The target was a helix-turn-helix transcriptional regulator from Spiroplasma, possibly just one domain of it. Its site was a largely helical surface with many hydrophobic side chains, and the binder was a 93-residue minibinder.

Target sequence: MINIINREFENKDLQRKDFLVAFGRRMKQLRHQKGKKFSQEKLSEVSGLHRNYISDAERGTRNVSLVAIFKIIHGLDVTIAEFFAEGFE

Starting binder: ETILEKILKQLKSFLESLKNEPDAQSAISEFLDNLDVDDLLEVFEELDEEFAEEVFYEFALAVSKKDIAKVKAIVKDFIKAIEEKLEEEAEEQ

The binder's fourth helix initially lay across the target's F19, L66 and F84, with its second, third and fifth helices touching nearby. All structures and binding effects here were computed, and only experiments could confirm them.

The first mutant, E to L at position 54 with D to I at position 77, was predicted to be a better binder than the start. L54 in helix 4 kept the contact with the target's K12 and added F9, while I77 in helix 5 moved from the target's I5 to E8. Replacing two acids with hydrophobic side chains plausibly suited this partly nonpolar patch, and both mutations were carried forward.

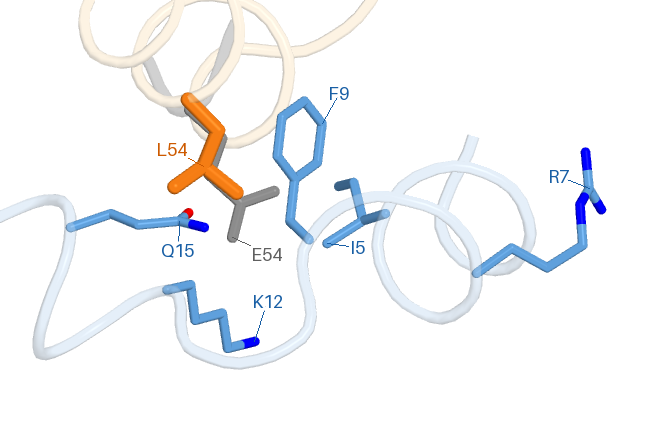
E to L at position 54 near the target's F9 and K12, with the old side chain gray, the new one orange and target residues blue. Dashes in these pictures mark polar contacts in a single prediction; the description keeps to bonds found in a majority of the models.

Adding L to H at position 54 and A to L at position 60 was expected to make binding far weaker. H54 hydrogen-bonded to the backbone of the target's F9 instead of packing against it. L60 touched the same target rings as alanine, F19 and F84, but the binder shifted and its F56 lost the target's F19 and I69. Crowding by leucine was one possible cause.

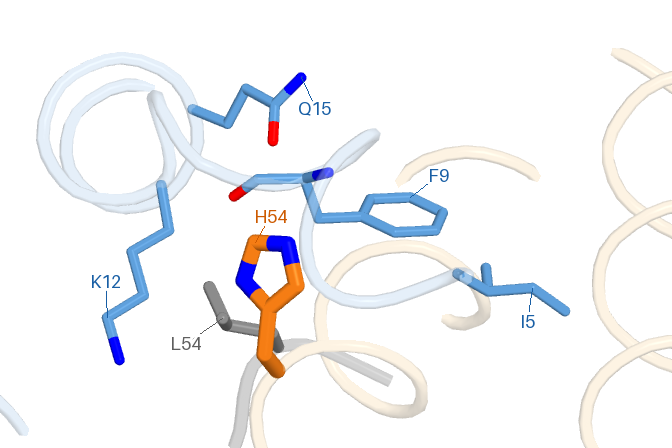
L to H at position 54, beside the target's F9 and K12.

The model estimated that L to W at position 41 with E to T at position 58 diminished binding. W41 in helix 3 added the target's V67 to L66 and F70. The shorter T58 still reached the target's F9 but lost both packing and a hydrogen bond with Q15, which may have outweighed the gain.

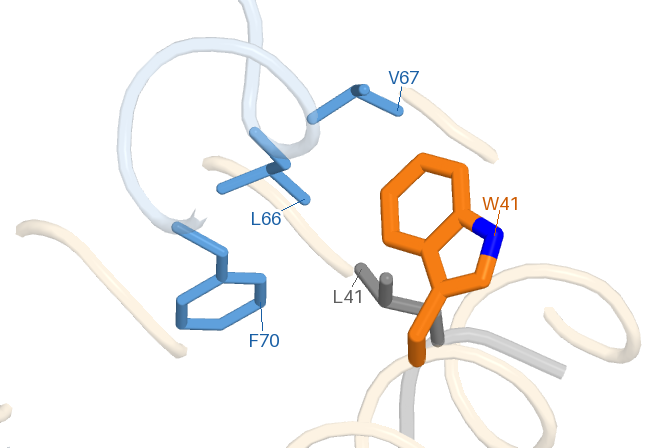
L to W at position 41, among the target's L66, V67 and F70.

A mutant with E to Y at position 50 and V to I at position 55 was also the weaker binder in the prediction. E50 had packed against the target's I5 and formed a salt bridge with K12, and V55 had touched F9. Neither replacement held a lasting contact, and the binder's F51 lost F9 too.

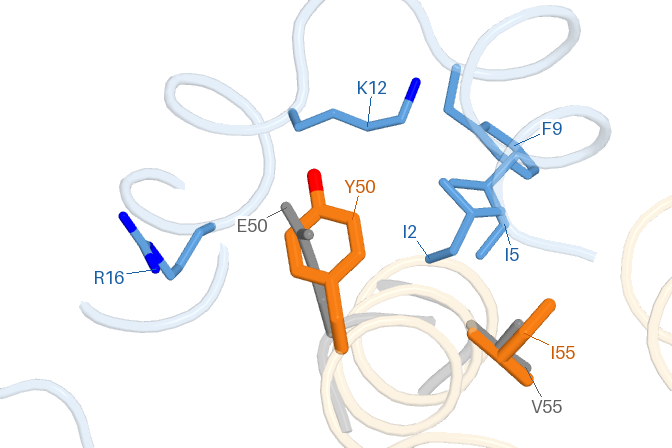
E to Y at position 50 and V to I at position 55, with the target's I5, F9 and K12.

Against the best design so far, K to I at position 72 with I to V at position 77 left predicted binding about the same. Position 72 had no stable contact either way, while V77 kept the target's E8 and added F9. Either branched hydrophobic residue seemed acceptable there, and the design kept isoleucine.

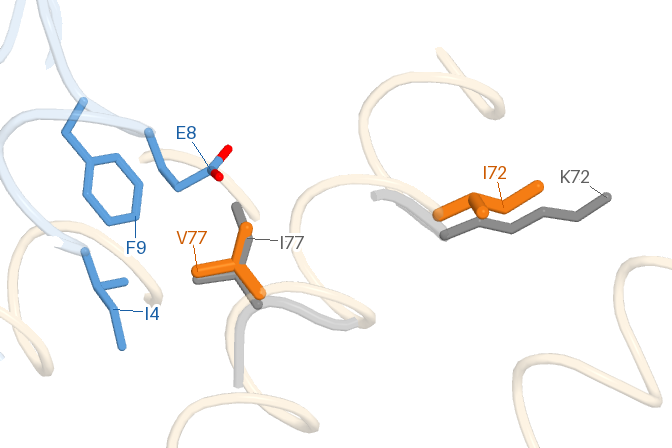
I to V at position 77 and K to I at position 72, with the target's I4, E8 and F9.

Introducing E to P at position 50 and L to Q at position 61 was expected to weaken binding greatly. P50 gave up the target's I5 and K12, and proline can also disturb a helix. Q61 kept the target's F19 but lost D18 and F88, while the binder's F56 and A60 came off F19. A polar amide probably suited this aromatic patch poorly.

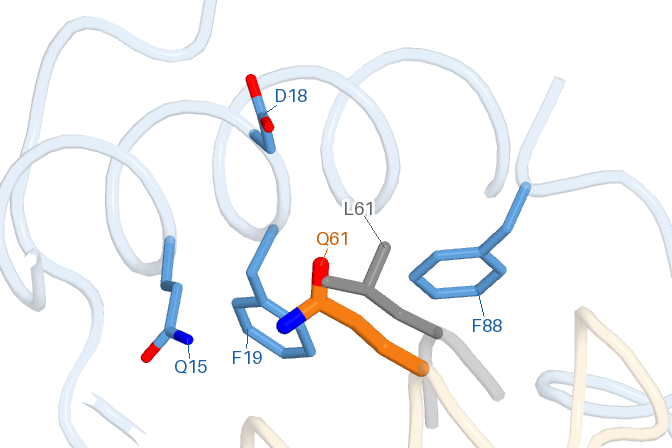
L to Q at position 61, near the target's D18, F19 and F88.

By the model's estimate, S to G at position 64 with K to E at position 80 boosted binding. K80 in helix 5 had sat near the target's positively charged R7, whereas E80 formed a salt bridge with it and packed against I4. G64 lost serine's packing and backbone hydrogen bond with the target's F88, though the binder's A60 now reached that ring. Turning repulsion into attraction seemed the likelier benefit, but the mutations were not separated. Both were kept.

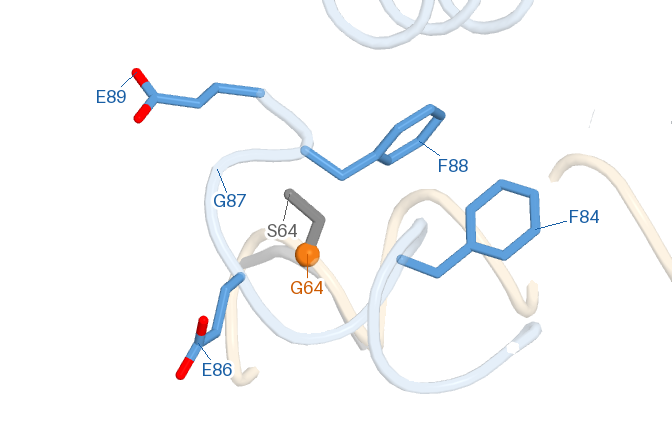
S to G at position 64, near the target's F84 and F88.

The mutant carrying L to I at position 32 and G to Q at position 64 was computed to be much the weaker binder. I32 in helix 2 still touched the target's I80 and A81. Q64 packed against the target's F88, while the binder's A60 lost it. Glutamine may have intruded there, but the contacts hardly explained so large a drop.

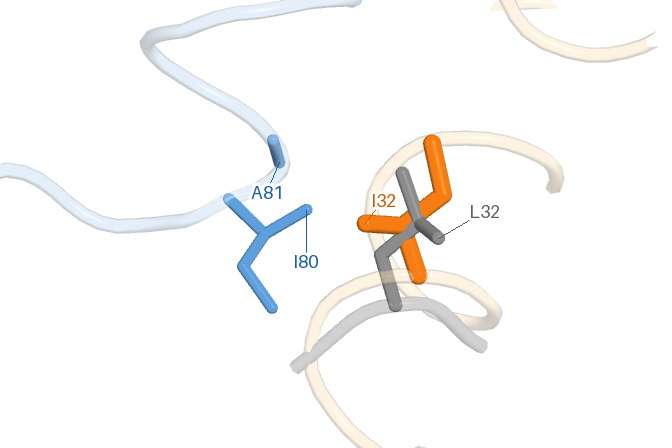
L to I at position 32, against the target's I80 and A81.

L to Q at position 47 with E to D at position 53 was predicted to leave a far poorer binder. Q47 still touched the target's M1. D53, one carbon shorter than glutamate, lost the salt bridge to the target's R16 and only grazed L66, suggesting that reach mattered as well as charge. The binder's F51 also lost the target's I4 and F9.

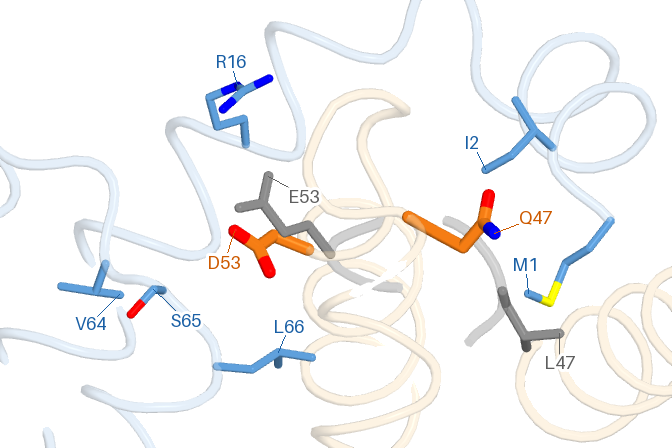
E to D at position 53 and L to Q at position 47, with the target's M1, R16 and L66.

Adding S to V at position 29 and E to Q at position 58 was expected to tighten binding. V29 in helix 2 packed against the target's A81, which serine had only brushed. Q58 lost a hydrogen bond to the target's Q15 but kept packing against it and F9. Extra nonpolar contact and one less charge beside a ring could each have helped, and both mutations joined the best design so far.

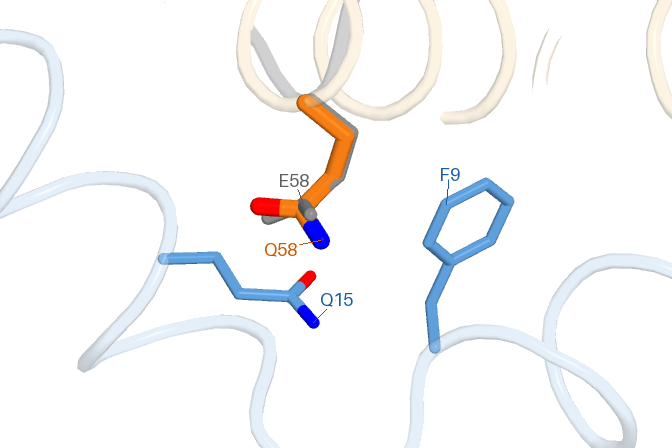
E to Q at position 58, beside the target's F9 and Q15.

The model estimated that Q to W at position 25 with E to Y at position 80 reduced binding. W25 packed against the target's A85 in place of glutamine's hydrogen bond to its backbone. Y80 lost the target's I4 and the salt bridge to R7. Aromatic bulk apparently could not replace these polar interactions.

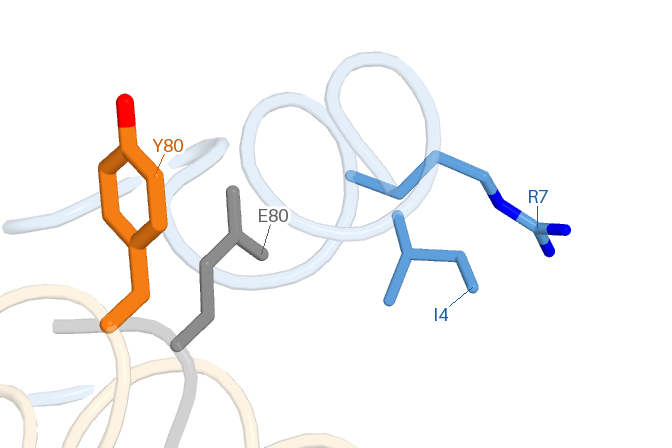
E to Y at position 80, with the target's I4 and R7.

A mutant with F to V at position 56 and A to S at position 60 was neither clearly stronger nor weaker in the prediction, and was not kept. F56 had touched the target's F19, L66, I69, F70 and F84, whereas V56 reached only L66. S60 retained the target's F19, F84 and F88. The contacts did not explain why losing so much packing cost so little.

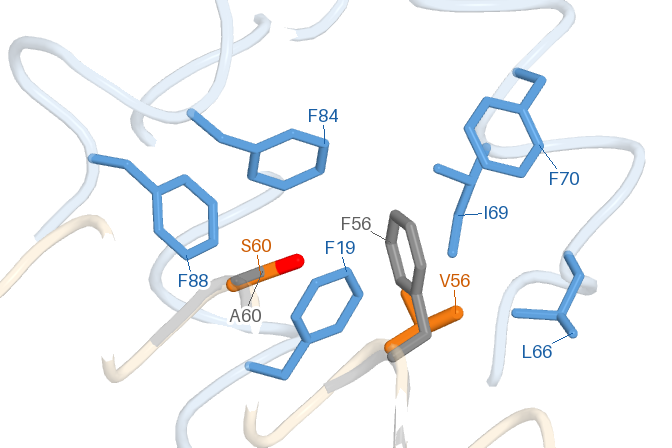
F to V at position 56 and A to S at position 60, among the target's F19, L66, F84 and F88.

Against the best design so far, D to L at position 39 with F to V at position 56 left predicted binding essentially unchanged. Position 39 in helix 3 had no persistent target contact before or after, and V56 again held only the target's L66. The ring thus looked more dispensable than its central location suggested, though it stayed in the design.

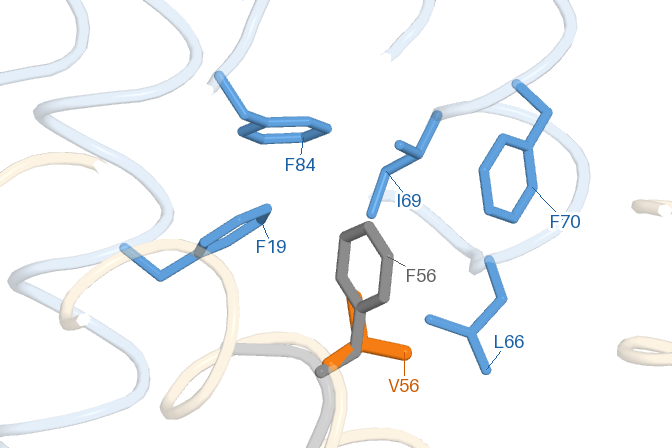
F to V at position 56, with the target's F19, L66, I69, F70 and F84.

Introducing A to S at both positions 52 and 60 was expected to make little difference to binding. Position 52 only skimmed the target's L66 either way, and S60 kept alanine's contacts with the target's F19, F84 and F88. Serine was presumably small enough to fit, but both alanines stayed.

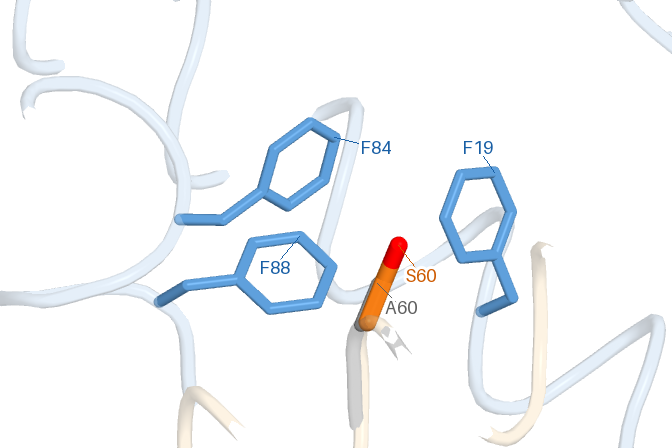
A to S at position 60, against the target's F19, F84 and F88.

In the model, D to P at position 48 with E to L at position 89 did not appreciably change binding, and neither was adopted. P48 touched the target's M1 as aspartate had, its loop location probably accommodating proline. Position 89 in helix 5 made no consistent contact with either side chain.

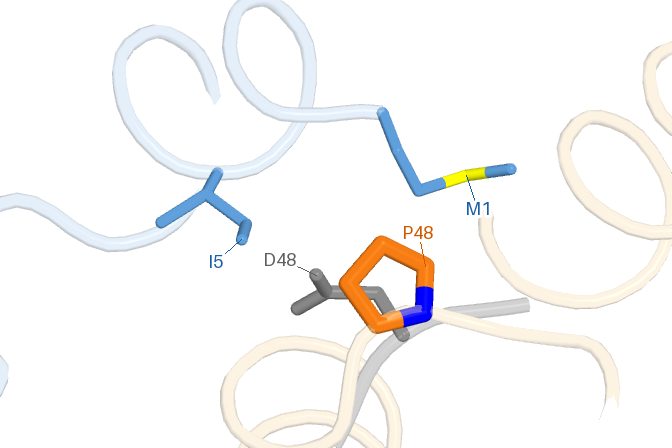
D to P at position 48, near the target's M1 and I5.

The mutant with Q to R at position 25 and Q to K at position 58 was predicted to bind about as well as the best design so far, and did not replace it. R25 kept the hydrogen bond to the backbone of the target's A85 and added a salt bridge to E86. K58 retained the target's F9 and Q15 and hydrogen-bonded to the backbone of E8. Competition with water may have cancelled the value of these additions.

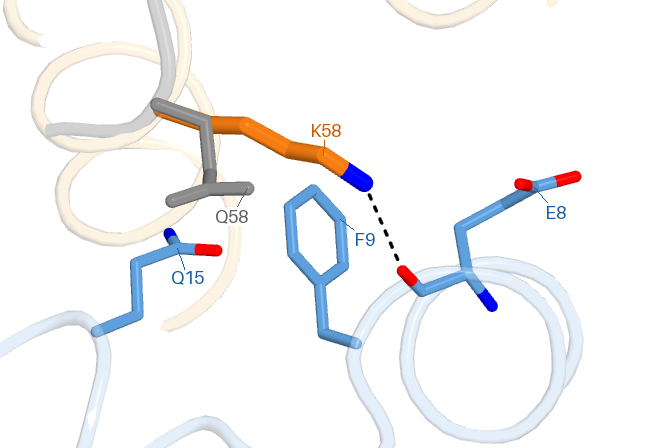
Q to K at position 58, with the target's E8, F9 and Q15.

The best design overall carried V29, L54, Q58, G64, I77 and E80. It was predicted to bind far better than the start, with a confidently modelled interface.

Final binder: ETILEKILKQLKSFLESLKNEPDAQSAIVEFLDNLDVDDLLEVFEELDEEFAELVFYQFALAVGKKDIAKVKAIVKIFIEAIEEKLEEEAEEQ

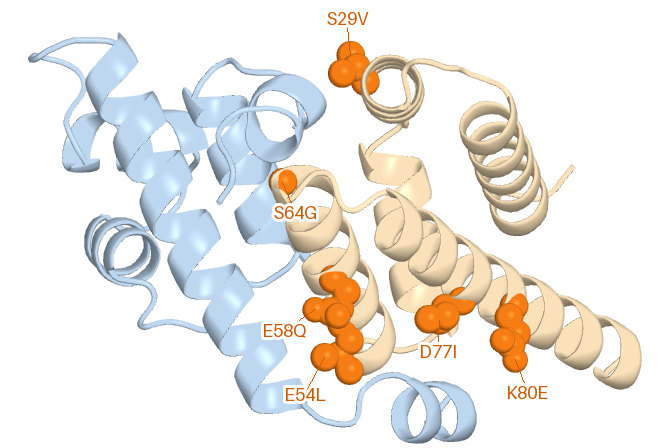
The whole final complex, with the target pale blue, the binder pale orange and side chains that differ from the start as orange spheres.

Although mutations always came in pairs, the predictions favored a recognizable pattern. Hydrophobic binder residues carried much of the interface: F51, L54 and V55 around the target's F9, L61 on F19 and F88, V37, L41 and F44 over the L66 and F70 patch, and V29 and L32 by A81. Valine could stand in at 56 and 77. The predictions also favored small residues at binder positions 60 and 64, a long polar side chain at 58, a hydrogen-bond donor at 25, and glutamates at 50, 53 and 80, near the target's K12, R16 and R7. The changes to avoid, judging from the mutants with weaker predicted binding, were removing or shortening those glutamates, putting bulk at 60 or 64, shortening 58, and making 54 or 61 polar.